The target was a cadherin-like beta sandwich domain-containing protein from Actinomycetes.

Target sequence: MAKPLSIIPRIRGSIVPKNFKTISVTVSAGASTGTATVTAGSLVLGIYPAGNQDQFVDNVAISSTTLTVTLAANATAANQYKVTILEP

Starting minibinder sequence: SEQREIILEPLEPQAKWVLSSKNPKQKQRAARLFKQFIETLAKVLEDFEEDEEDEEFRALIRAIKEMARALRSGKLSGADIAAAFYYNYVANQ

All structures and effects on binding described here were predicted computationally rather than measured.

## Mutant 1: F48Y

The replacement F48Y added a hydroxyl to a ring in binder helix 2 that rested against target V16. Predicted binding after F48Y was on par with that of the parent sequence (the best design so far), which was retained. The tyrosine lay along target I15, V16 and P17, probably preserving the original nonpolar contact while gaining little from its wider reach.

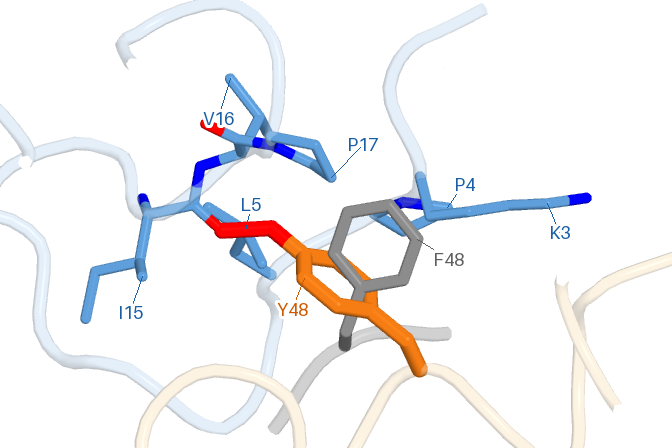
F48Y beside target I15, V16 and P17, with the parent laid onto the new pose, the old side chain gray, the new one orange and target residues blue. The close-ups each come from a single predicted structure, whose polar contacts are dashed; the discussion ignores those that don't recur across predictions.

## Mutant 2: I7T

I7T put a smaller, polar residue in place of a helix 1 isoleucine that only grazed target V16. Following I7T, the target was predicted to be bound less well than by the parent sequence, and the replacement was dropped. Threonine made no stable contact, and the binder shifted, bringing its I6 and F57 onto target I15 and its L60 onto target I11. Isoleucine may have helped to seat the helix despite its marginal contact.

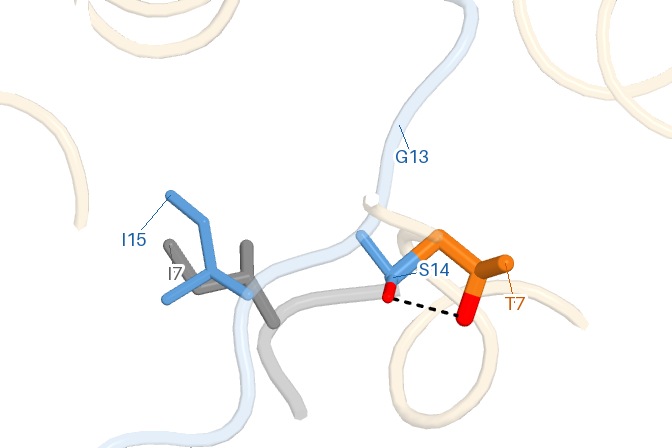
I7T near target G13, S14 and I15, with the parent laid onto the new pose.

## Mutant 3: I7M and E49F

I7M changed the same isoleucine near target V16, while E49F removed a helix 2 glutamate that formed a salt bridge with target R10. The double mutant was a far weaker predicted hit than the parent sequence and was discarded. Methionine packed against target V16, but phenylalanine found no lasting partner, and in the altered pose binder W17 lost target Y48. Disturbed aromatic packing may have contributed, although the effects of the two replacements could not be separated.

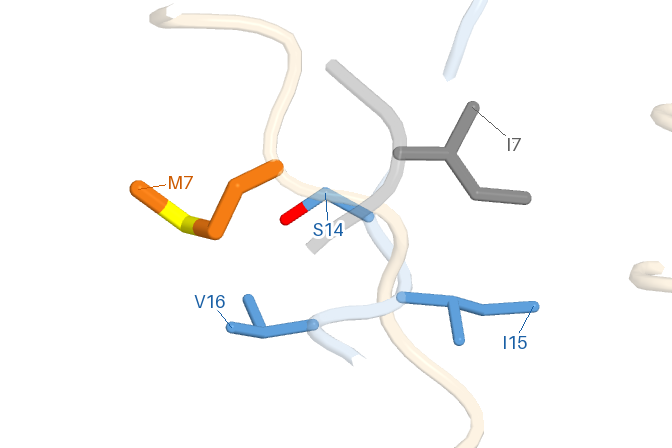
I7M near target S14, I15 and V16, with the parent superposed on the new pose.

## Mutant 4: Q14L and L41E

Q14L replaced a helix 1 glutamine that lay against target G46 and Y48 and hydrogen-bonded to the I47 backbone, and L41E replaced a helix 2 leucine that touched target L45. When this pair was evaluated, the result was a far looser predicted binder than the parent sequence, and neither was kept. The mutant could not be placed reliably on the target. Losing a backbone hydrogen bond and putting a charge against a nonpolar residue were both plausible causes.

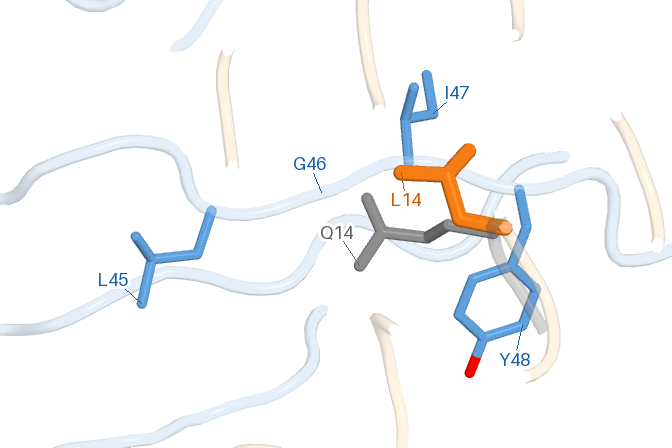
Q14L beside target L45 to Y48, with the mutant laid onto the parent's pose.

## Mutant 5: R29V

R29V shortened a helix 2 arginine that leaned on target F56 and formed a salt bridge with D58. For R29V, computed binding to the target was lower, so the parent sequence stood. Valine merely brushed target V57 and D58, the pose moved, and binder R32 also lost its salt bridge to D58. Arginine probably suited this site because it offered both a long surface for the aromatic ring and a positive charge for the carboxylate.

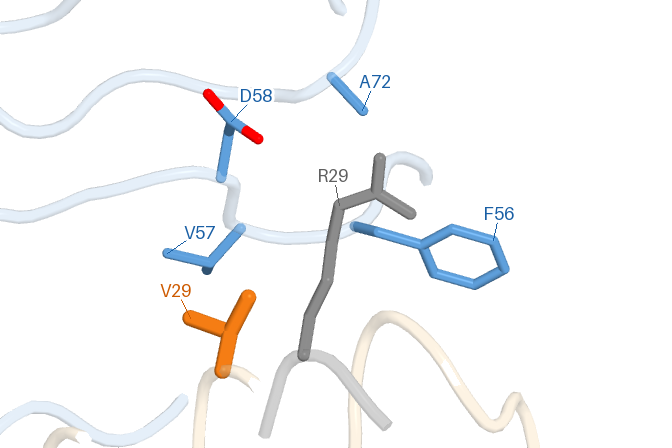
R29V with target F56, V57, D58 and A72.

## Mutant 6: K25L

K25L removed the charge from a residue early in helix 2 that contacted target F56. Modelled binding after K25L was level with that of the parent sequence, which remained in place. Leucine met the same ring, suggesting that this contact relied on the hydrocarbon portion of lysine and had little need of its amino group.

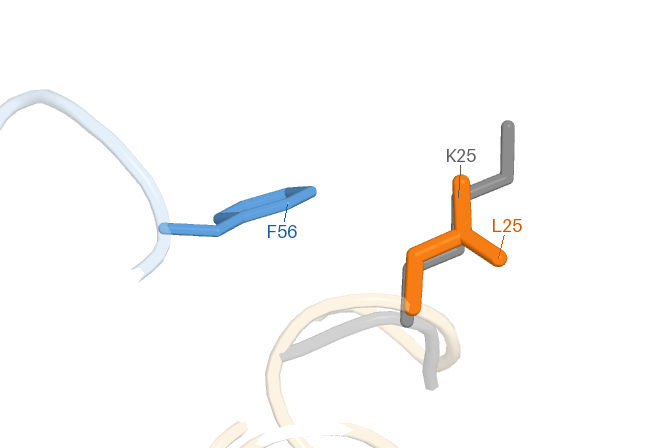
K25L beside target F56.

## Mutant 7: F48I

F48I exchanged the helix 2 ring resting on target V16 for a branched aliphatic side chain. Following F48I, the target was expected to be bound about as well as by the parent sequence, and the replacement was not adopted. Isoleucine maintained the contact with V16. Together with F48Y, this suggested that the site accepted varied hydrophobic shapes and did not require a ring.

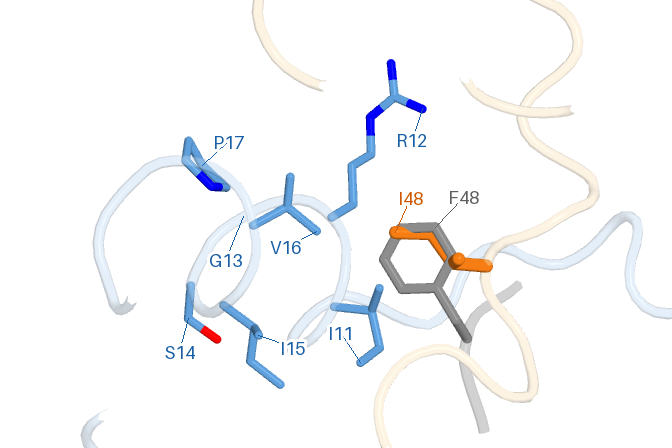
F48I alongside target residues I11 to P17.

## Mutant 8: Q14R

Q14R introduced a longer, charged side chain where glutamine had contacted target G46, Y48 and the I47 backbone. The binder with Q14R was a much weaker predicted hit than the parent sequence and was set aside. Arginine lay across target G46, I47 and Y48 and hydrogen-bonded to T84 and the G46 backbone, but the binder moved and its F37 left target V44 and I47. The new bonds apparently could not substitute for the fit of glutamine against the I47 backbone.

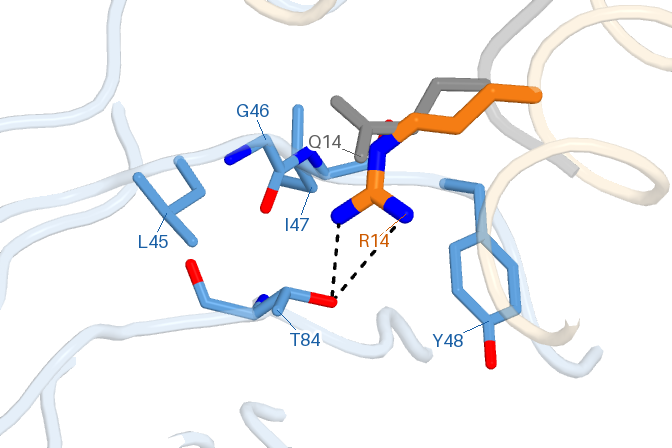
Q14R with target L45 to Y48 and T84.

## Mutant 9: L33V

L33V trimmed a helix 2 leucine that sat against target V57. On evaluation, L33V gave a far looser modelled binder than the parent sequence, so leucine was kept. Valine contacted target G46 and I47 instead. In the shifted pose, binder R32 lost its salt bridge to target D58, and binder F37 lost target V44 and I47. Valine, which is shorter and less favorable in helices, probably could not fill the space beside V57.

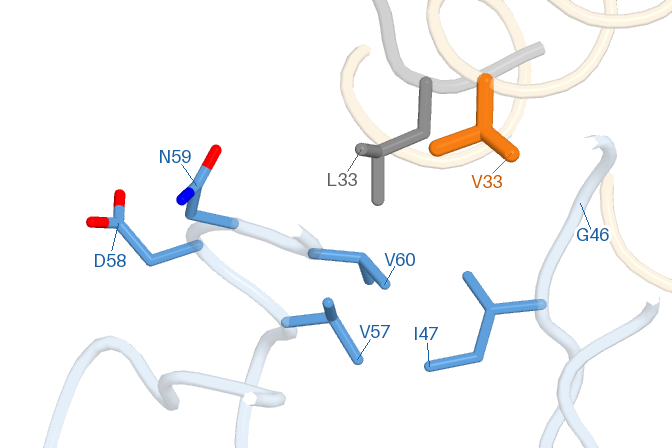
L33V among target G46, I47 and V57 to V60.

## Mutant 10: Q26F

Q26F placed an aromatic ring at a helix 2 position where glutamine touched target F56. For Q26F, predicted binding fell below that of the parent sequence, and the replacement was rejected. Phenylalanine still met F56, but the pose changed and binder N23 and K25 both lost their hold on that ring. The bulkier residue may have crowded out its neighbors.

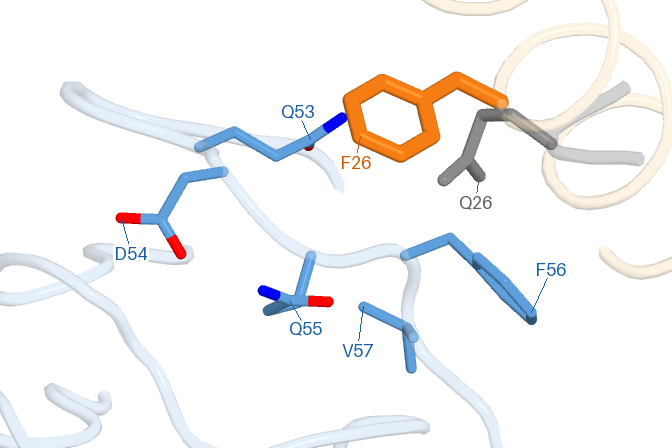
Q26F near target Q53 to V57.

## Mutant 11: P13I

P13I replaced a helix 1 proline that lay against target Y48. Computed binding after P13I was worse than that of the parent sequence, which was retained. Isoleucine also contacted Y48, and the repositioned binder brought its I7, P10 and R29 onto target F20, Y48 and A72, respectively. However, binder W17 lost target I47 and Y48, and binder K25 lost target F56. The compact proline probably left room for the tryptophan one turn away to settle.

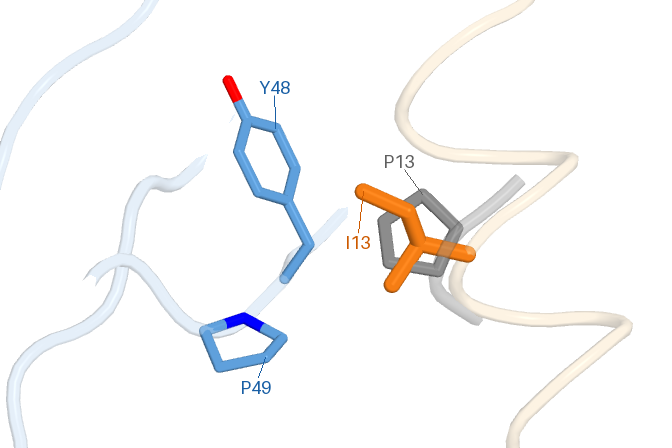
P13I beside target Y48 and P49, with the parent laid onto the new pose.

## Mutant 12: E49V

E49V removed the helix 2 carboxylate paired with target R10. Following E49V, the target was predicted to be bound about as well as by the parent sequence, which stayed unchanged. Valine had no persistent target contact, so the salt bridge appeared dispensable, as solvent-exposed ion pairs often are. Its loss alone was therefore unlikely to explain mutant 3.

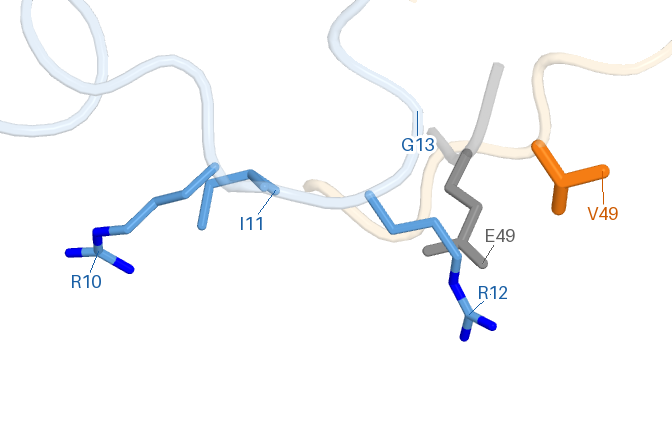
E49V near target R10 to G13.

## Mutant 13: P10S

P10S put a small, polar residue in place of a helix 1 proline that rested on target T84. The binder with P10S was a stronger predicted hit and became the parent sequence. Serine stayed against T84 and hydrogen-bonded to both it and target T22. The pose shifted, bringing binder Q3 against target K18 and F20, with a hydrogen bond to the F20 backbone.

The gain could have come from the new bonds or from freeing the helix of a rigid proline. Binder R32 lost its salt bridge to target D58, and binder F37 lost target V44 and I47, so the same losses probably did not by themselves account for the outcomes of earlier mutants.

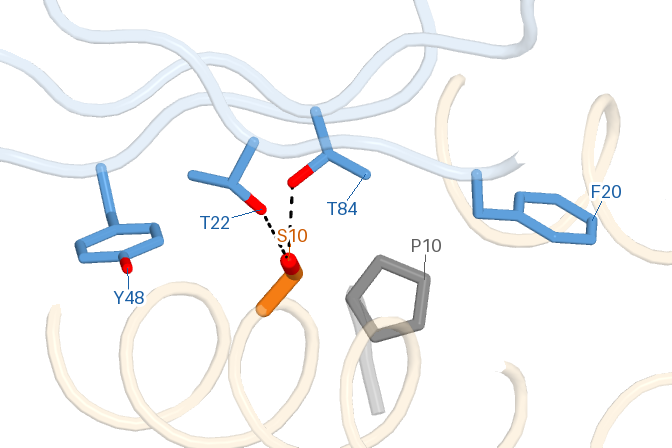
P10S with target F20, T22, Y48 and T84.

## Mutant 14: F48M and D51Y

F48M and D51Y altered the end of helix 2, where F48 now contacted target R10 and K18, and D51 only skimmed target S6 and R10. Evaluated together, they gave a tighter predicted binder than the parent sequence, and both were carried forward. Methionine lay against target K18, while tyrosine lightly touched target I15. Binder Q3 traded its packing against target K18 for P17 and lost its bond to the F20 backbone. These contacts did not clearly explain the gain, and neither replacement could be credited alone.

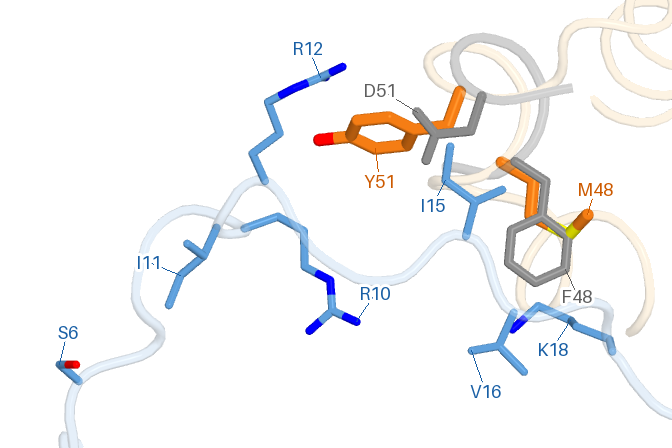
F48M and D51Y with target residues including S6, R10, I15 and K18.

## Mutant 15: Q3R and A79V

Q3R replaced a helix 1 glutamine that touched target P17 and F20 and hydrogen-bonded to the K18 backbone, while A79V enlarged a helix 4 residue with no regular target contact. For this pair, predicted binding was lower than that of the parent sequence, and neither was kept. Arginine retained only F20 and valine stayed off the interface, although binder F37 regained target V44 and I47. Loss of the glutamine's hold on the target loop was a plausible cause, but an effect of valine on the binder's fold could not be excluded.

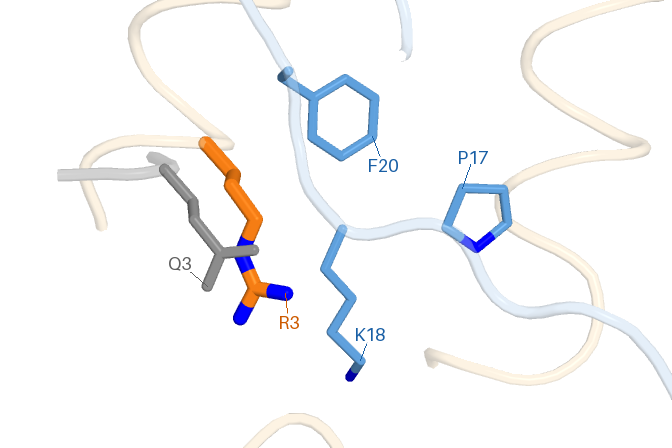
Q3R beside target P17, K18 and F20.

## Mutant 16: S10G

S10G removed the helix 1 serine side chain, which in the parent sequence touched and hydrogen-bonded to target T84. Predicted binding after S10G was better than that of the parent sequence, and the replacement was kept. Glycine made only glancing contact with target Y48 and T84, while binder I6 gained target K21 and binder F37 gained T84. Since serine and then glycine each improved the prediction, reduced bulk at this position probably mattered more than hydrogen bonding.

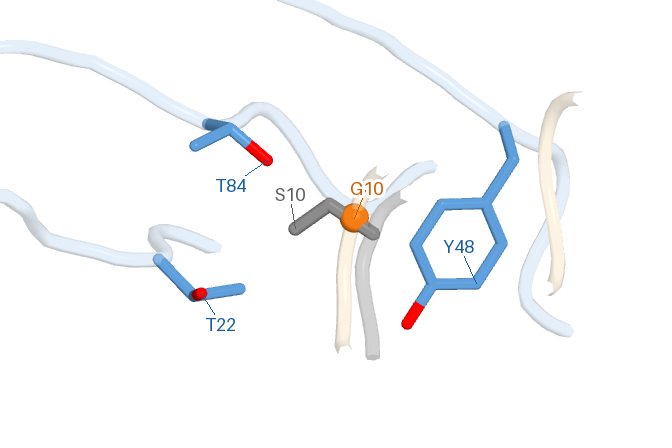
S10G with target T22, Y48 and T84.

## Final design

The best design was mutant 16, which carried P10G, F48M and D51Y relative to the starting sequence and was predicted to bind far better, with a confidently modelled interface.

Final sequence: SEQREIILEGLEPQAKWVLSSKNPKQKQRAARLFKQFIETLAKVLEDMEEYEEDEEFRALIRAIKEMARALRSGKLSGADIAAAFYYNYVANQ

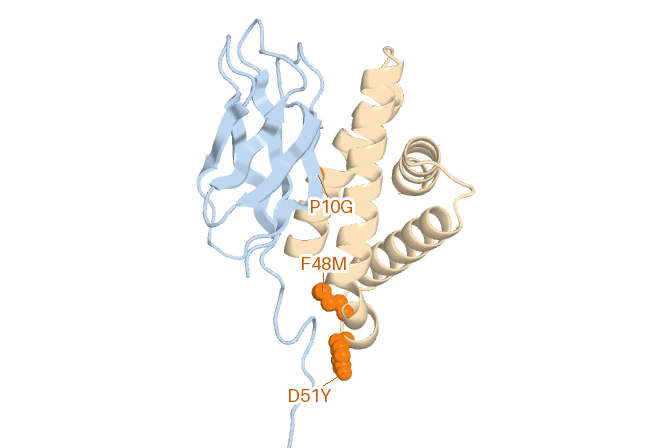
The final complex, with the target pale blue, the binder pale orange and the changes P10G, F48M and D51Y as orange spheres.

## What the predictions favored

The predictions favored two helices fitted closely against the target's strands. In helix 1, they preferred a compact proline at position 13 against target Y48, glutamine at 14 to bond with the target I47 backbone, and a minimal residue at 10 near target T84. Binder W17, never varied, spanned target I47 to P49 and V57 and hydrogen-bonded to Q53. Binder Q3, I6 and I7 gathered around target F20, with Q3 also bonding to the K18 backbone.

In helix 2, the preferred residues were leucine at 33 against target V57 and arginine at 29 between target F56 and D58, with binder N23, K25 and Q26 sharing the F56 ring. Binder F37, T40, L41, V44 and L45 formed a largely nonpolar face over target F20, L43, L45, G46, T84 and L86, although none was tested alone. Position 48 accepted several hydrophobic side chains, and the charges at 25 and 49 appeared optional.

The predictions argued against shortening binder residues 29 or 33, enlarging 13, 14 or 26, and placing a small polar residue at 7. Each of these changes shifted the modelled pose, and the new contacts that some of them made did not compensate.